The starting design is a nanobody set against a largely helical surface of a bacterial 4-oxalocrotonate tautomerase domain-containing protein. All structures and binding outcomes here are computed, and none is measured in an assay.

Target sequence: MPVFQAHLPADRFTSEQKRALGAALPQALNDALGIPAEDQFVTINTHSPDELFLDPSYGDVQRTQDAVIITVLFTAERPLADKRALVQAIAENASVALGIGENDVFIALVPVPRENFSFGHGRLQLAPDVPLA

Starting nanobody: QVQLVESGGGLVQAEGSLRLSCLVSGDVDDIKSMGWYRQAPGKQREFVARINFKGDTIYADSVRGRFTISKDNSKKTLYLQMGSLQPEDTAVYYCRLLASEIYWGQGTQVTVSS

The two are predicted to dock like this:
Amino acid sequence: MPVFQAHLPADRFTSEQKRALGAALPQALNDALGIPAEDQFVTINTHSPDELFLDPSYGDVQRTQDAVIITVLFTAERPLADKRALVQAIAENASVALGIGENDVFIALVPVPRENFSFGHGRLQLAPDVPLA
Amino acid sequence: QVQLVESGGGLVQAEGSLRLSCLVSGDVDDIKSMGWYRQAPGKQREFVARINFKGDTIYADSVRGRFTISKDNSKKTLYLQMGSLQPEDTAVYYCRLLASEIYWGQGTQVTVSS
Repeated sequence: MPVFQAHLPADRFTSEQKRALGAALPQALNDALGIPAEDQFVTINTHSPDELFLDPSYGDVQRTQDAVIITVLFTAERPLADKRALVQAIAENASVALGIGENDVFIALVPVPRENFSFGHGRLQLAPDVPLA
Repeated sequence: QVQLVESGGGLVQAEGSLRLSCLVSGDVDDIKSMGWYRQAPGKQREFVARINFKGDTIYADSVRGRFTISKDNSKKTLYLQMGSLQPEDTAVYYCRLLASEIYWGQGTQVTVSS
């Protein structure tokens, strides 16, 4: 159920690399935490130079023009050890998929309350609910 | 005190083979994964291979098919079997252990002559 949002610079990665990333991100949950790779949602977004601005050195990390942002929306607050494992797996898997260094992989983990996901039909399927058919 | 000690590096001819070992000393619980990274002079450290708690592996494209990562839990040792070595594989190789914290070894030099 996590949602992955990847923001890539335009014209630096092939369609094959983008497809590899789309598979690699859900696989990182499985690799790090044993969570099934199914039931995941991934968007891969490309941006012109006028639409993606990544600081080249924030946090004493040197970034190139291949730098990407990956945001993960997930349903539960997790222990720090789990977050470390997930961030490492995402960085490694994205690095392999895109052929970039881990220095170019910026990650934000965003916890979302379970009841804040609507899978469709304008309903909150994970909220306490009633319903009959 | 958790320490990672790499061994097995050295000088080898192109197309040759080496086996790296990484011995884990000390007590560590809940190992999520172990892996190998490498760093050539003037370059950033790069990912080589990872094996997770379930035994699943991933490899960098540059080494897939030539390198094999494995572990022996009873000996607390991680291995990297490196075959078909090329001059581009020359680097210091580092063992990494991921658990509640991230641990790195001191590295072992691999030099592949042409």

Residues are numbered sequentially along each chain, not by an antibody scheme. The nanobody's CDR2 lies over target residues Asn30 to Leu33 and reaches Asn93 and Val96. CDR3 meets the target's Arg84, Ala85, Gln88 and Glu92, while Lys32 in CDR1 pairs with target Asp82. Framework residues Tyr37, Gln44 and Phe47 extend the interface toward the target's Glu102 and Asn103. Each variant changes the working design, meaning the best one so far, and is compared with it.

## Variant 1: S100G

The short version for S100G: likely better binding. This CDR3 position hydrogen-bonds to target Arg84 through its backbone, so the bond survives removal of the side chain. Glycine may let the loop settle more comfortably, but the contacts do not explain the gain, and the binder's Lys32 even loses its salt bridge to target Asp82. S100G enters the working design.

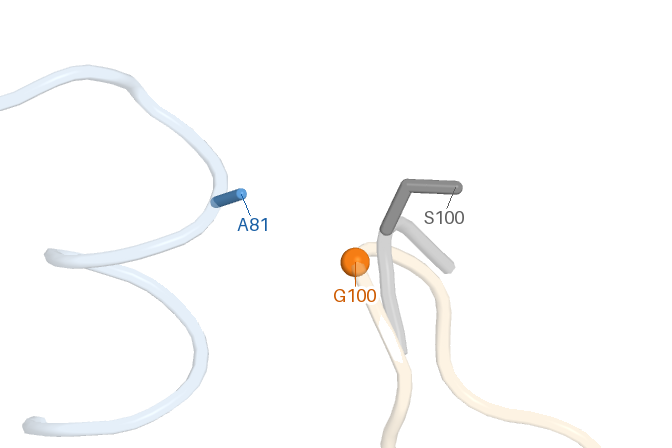
S100G beside target Ala81, with the old side chain in gray, the new one in orange and target residues in blue. The close-ups each come from a single predicted structure, whose polar contacts are dashed; some don't hold up in repeat predictions, and the text doesn't count them.

## Variant 2: I102Q

For I102Q, the predicted outcome is a large loss. Ile102 in CDR3 rests against target Gln88, and glutamine replaces that packing with a hydrogen bond. Although the binder's Lys32 regains its salt bridge, the exchange seems a poor one, perhaps because a polar group must give up bonds to water to make a new one. Ile102 stays.

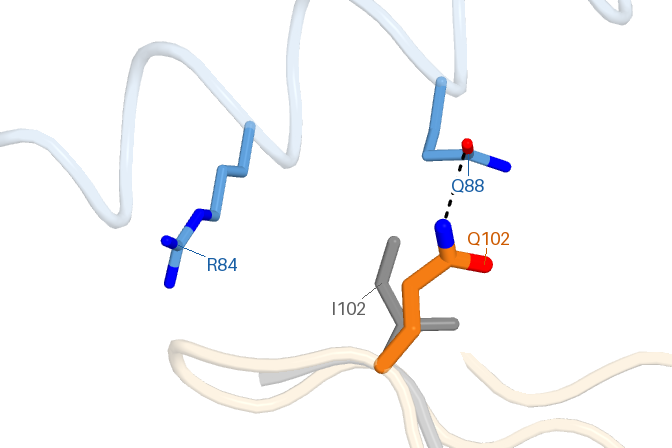
I102Q with target Arg84 and Gln88.

## Variant 3: R50F

Introducing R50F sharply decreases predicted affinity, leaving no reliable binding arrangement. Arg50 in CDR2 forms salt bridges with the target's Asp31 and Glu92 and hydrogen-bonds to its Asn93. Phenylalanine can do neither, and would probably leave two acidic groups facing a nonpolar ring. Arg50 is kept.

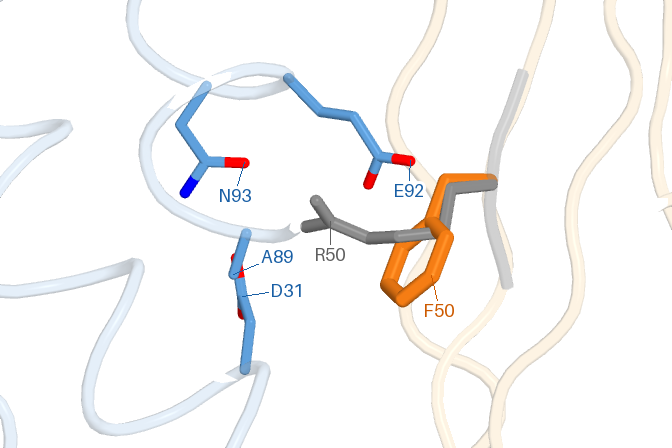
R50F laid onto the earlier design's pose, with target Asp31, Ala89, Glu92 and Asn93.

## Variant 4: N52H/Y59W

N52H/Y59W likely binds much worse, and its position on the target becomes uncertain. In CDR2, Asn52 hydrogen-bonds to the backbone of target Asp31, while Tyr59 only grazes target Val96. Histidine could spoil the bond's geometry, or tryptophan could crowd its surroundings, but the pair cannot separate these effects. Neither is kept.

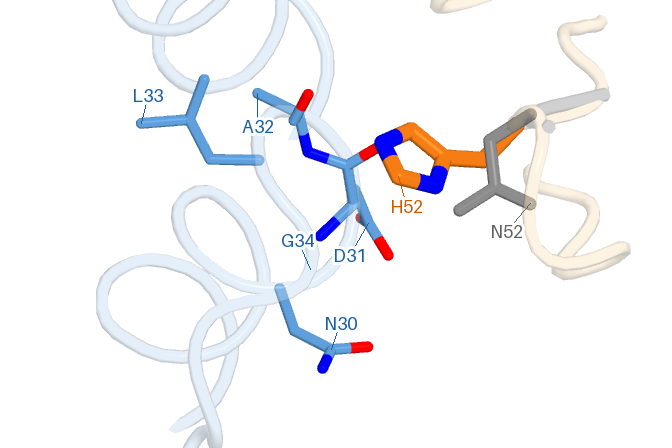
N52H laid onto the earlier design's pose, with target Asn30, Asp31, Ala32, Leu33 and Gly34.

## Variant 5: K54Q/G100S

With K54Q/G100S, modelled engagement falls steeply and no dependable pose emerges. Lys54 in CDR2 hydrogen-bonds to target Asn30, and glutamine is shorter and uncharged. G100S restores the starting serine, which already allowed a backbone bond to target Arg84, so suspicion falls mainly on the loss of lysine. Both changes are dropped.

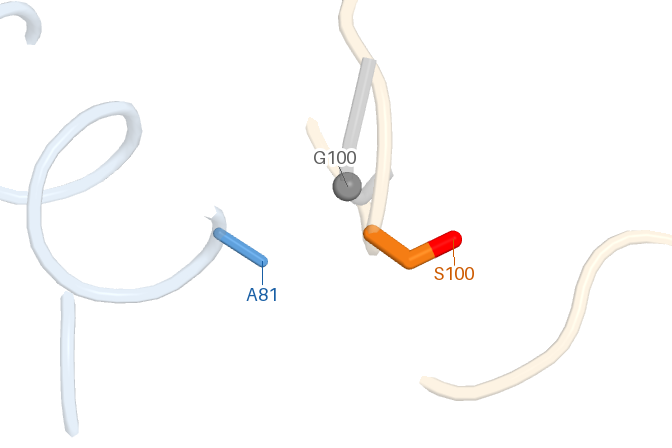
G100S beside target Ala81.

## Variant 6: K54H

Introducing K54H decreases predicted affinity. Histidine keeps the hydrogen bond to target Asn30, but its neighbours adjust: the binder's Asn52 bonds to target Asp31 without using that residue's backbone, and Ile58 loses its packing against target Val96. Lysine's reach or positive charge may matter beyond the bond itself, and it stays.

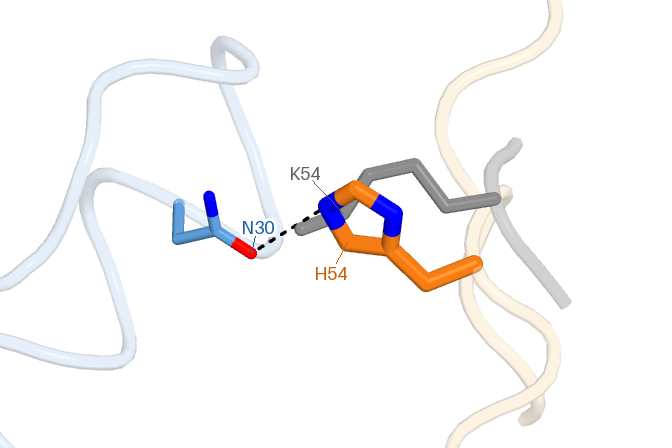
K54H with target Asn30.

## Variant 7: F53I/Y59R

The short version for F53I/Y59R: likely worse binding. Phe53 in CDR2 lies against target Leu33 and Gly34, whereas isoleucine finds no lasting contact. Arg59, like the tyrosine before it, only brushes target Val96. The binder's Lys32 and Tyr37 gain some packing, but Asn52 loses its bond to the backbone of target Asp31. Losing the ring is a plausible cause, though not isolated here. The pair is set aside.

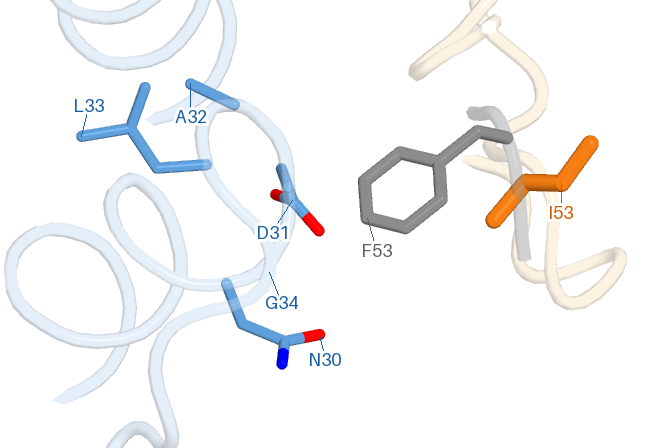
F53I with target Asn30, Asp31, Ala32, Leu33 and Gly34.

## Variant 8: K54N

The computed outcome of K54N is a large loss, with no settled placement on the target. Asparagine can form hydrogen bonds but may be too short to reach target Asn30. Like glutamine and mostly neutral histidine, it also lacks lysine's charge, which probably suits a site next to target Asp31. Lys54 remains.

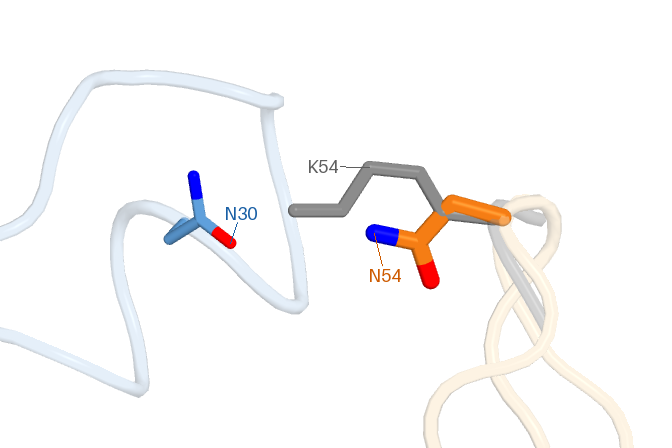
K54N laid onto the earlier design's pose, with target Asn30.

## Variant 9: L98F/G100I

Introducing L98F/G100I greatly lowers expected affinity and leaves the pose unresolved. Leu98 nestles against target Ala85 and Gln88, and Gly100 makes the backbone bond to target Arg84. Both changes add bulk where CDR3 meets the helix, so crowding is plausible, but either could be responsible. Neither carries forward.

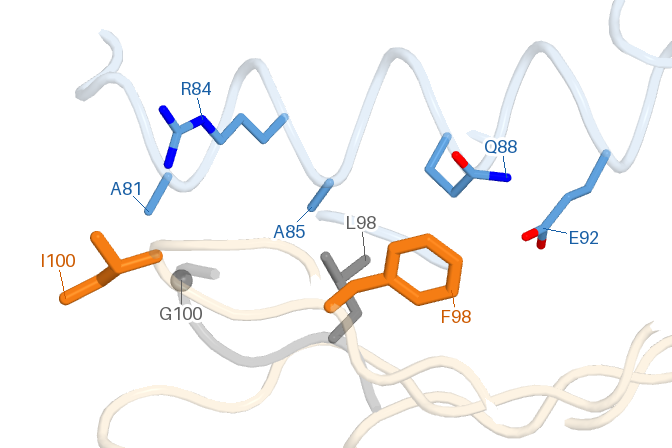
L98F/G100I with target Ala81, Arg84, Ala85, Gln88 and Glu92.

## Variant 10: F53I

F53I alone likely binds much worse, with no trustworthy pose. This isolates the change and suggests that a flat ring covers target Leu33 and Gly34 in a way branched isoleucine cannot. The contacts do not explain why the loss is milder alongside Y59R. Phe53 stays.

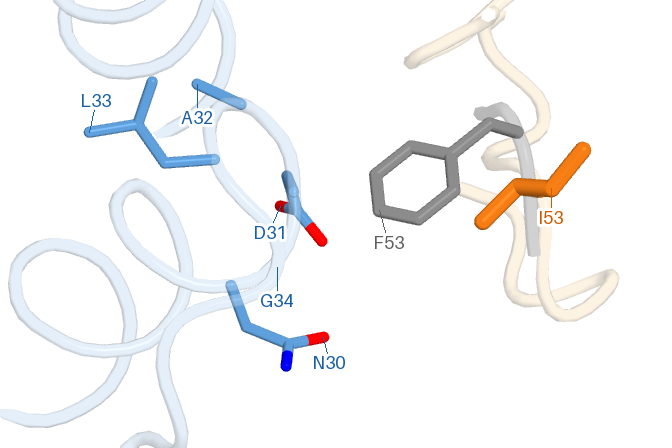
F53I with target Asn30, Asp31, Ala32, Leu33 and Gly34.

## Variant 11: K32R/I58F

For K32R/I58F, the predicted outcome is an improvement. Lys32 in the working design only skims the target, whereas Arg32 forms a salt bridge with its Asp82 and packs against its Ala81 and Ala85. Arginine's long, broad-tipped side chain suits both jobs. In CDR2, Phe58 covers target Asn93 and Val96 as isoleucine does, and the binder's Asp56 no longer sits close to the like-charged target Asp31. Neither change can take sole credit, and both join the working design.

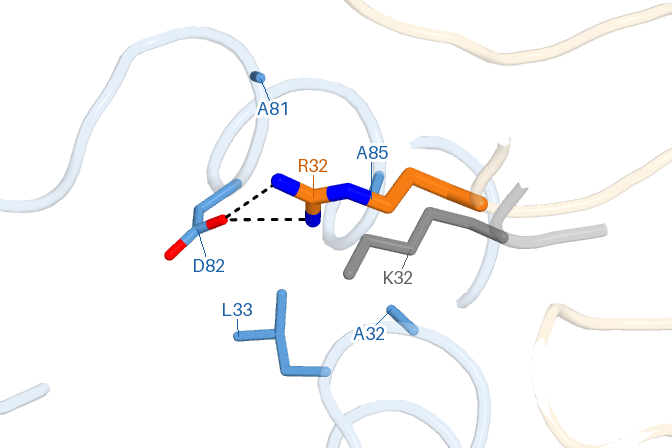
K32R with target Ala32, Leu33, Ala81, Asp82 and Ala85.

## Variant 12: F58G/G100K

Introducing F58G/G100K sharply reduces predicted affinity, and no convincing complex forms. Glycine removes the side chain that covers target Asn93 and Val96, while lysine brings bulk and positive charge near target Arg84. Either could be costly, and both are discarded.

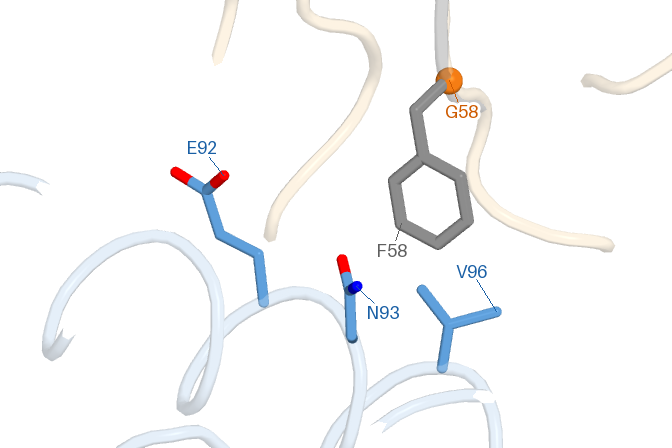
F58G laid onto the earlier design's pose, with target Glu92, Asn93 and Val96.

## Variant 13: G100A

The short version for G100A: likely little change in binding. Alanine preserves the backbone hydrogen bond to target Arg84. There seems to be room for a methyl group, so glycine's flexibility is probably not essential, and its edge over serine may instead reflect a poorly suited hydroxyl. With no clear gain, Gly100 stays.

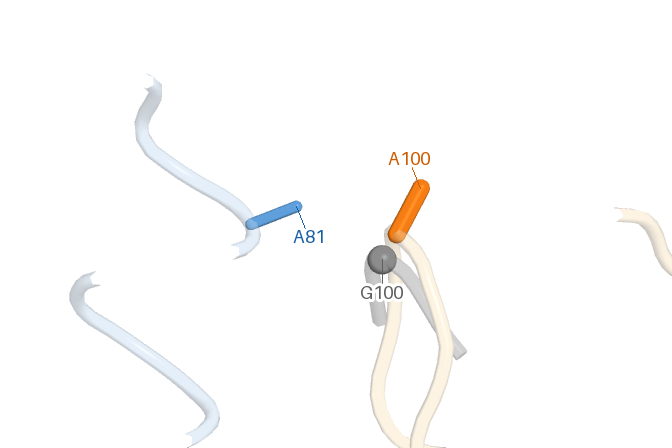
G100A beside target Ala81.

## Variant 14: F58L

The modelled outcome of F58L is better engagement. Leucine retains the packing against target Asn93 and Val96 and adds contact with target Glu92. A smaller, more adaptable nonpolar side chain may fit this helix more closely than a ring. The gain comes even though the binder's Asp56 again approaches target Asp31. F58L enters the working design.

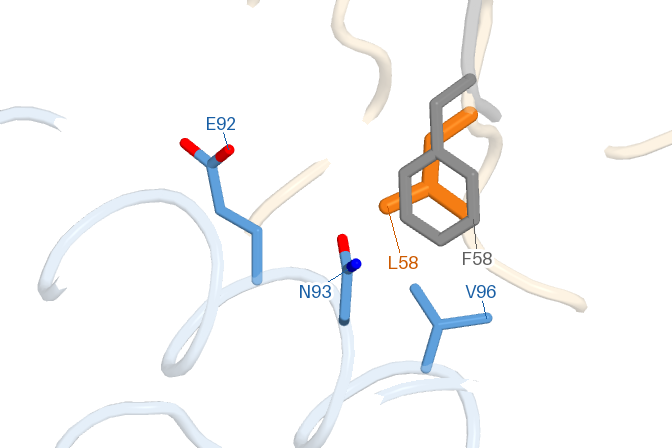
F58L with target Glu92, Asn93 and Val96.

## Variant 15: F53T/L58S

Introducing F53T/L58S greatly decreases predicted affinity, with no well-defined pose. Small polar residues replace two nonpolar contacts, Phe53 on target Leu33 and Leu58 on target Glu92, Asn93 and Val96. Both probably lose packing, though their shares are unknown. Neither is adopted.

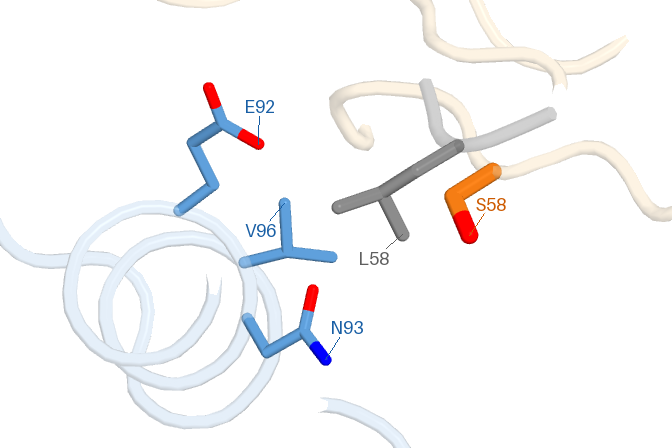
L58S with target Glu92, Asn93 and Val96.

## What this target wants

The best design is variant 14, which differs from the start by K32R/I58L/S100G. It is predicted to bind far better, through a confidently modelled interface.

Final nanobody: QVQLVESGGGLVQAEGSLRLSCLVSGDVDDIRSMGWYRQAPGKQREFVARINFKGDTLYADSVRGRFTISKDNSKKTLYLQMGSLQPEDTAVYYCRLLAGEIYWGQGTQVTVSS

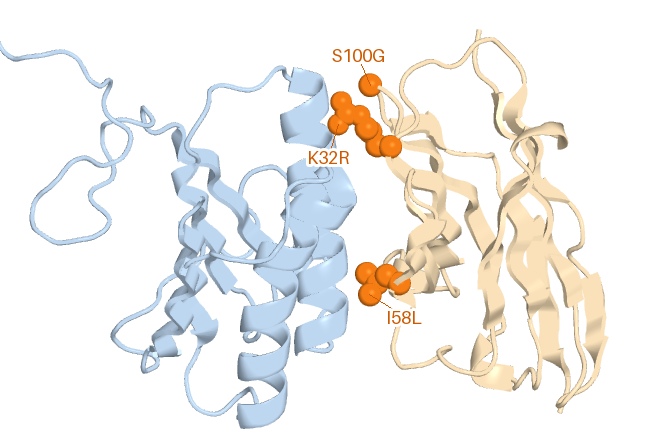
The final complex, with the target in pale blue, the binder in pale orange and side chains that differ from the start as orange spheres.

The predictions favor positive side chains facing the target's acidic residues: Arg50 between Asp31 and Glu92, and Arg32 at Asp82, although the latter is introduced only in a pair. They also favor binder Lys54 at target Asn30. Binder Arg96, Tyr37 and Phe47 contact target Glu92 in the final model, but are never varied.

Around these charges, the predictions favor fitted nonpolar contacts: aromatic Phe53 on target Leu33, medium-sized Leu58 by target Val96, and Ile102 on target Gln88. Binder position 100 works through its backbone and does best as glycine or alanine. Asn52 and Leu98 are sensible to keep, though each is changed only in a pair.

The models argue against removing the charge at binder positions 50 or 54, replacing the ring at 53, and trading the packing at 102 for a hydrogen bond. More tentatively, they disfavor very small side chains at 58 and extra bulk at 98 or 100.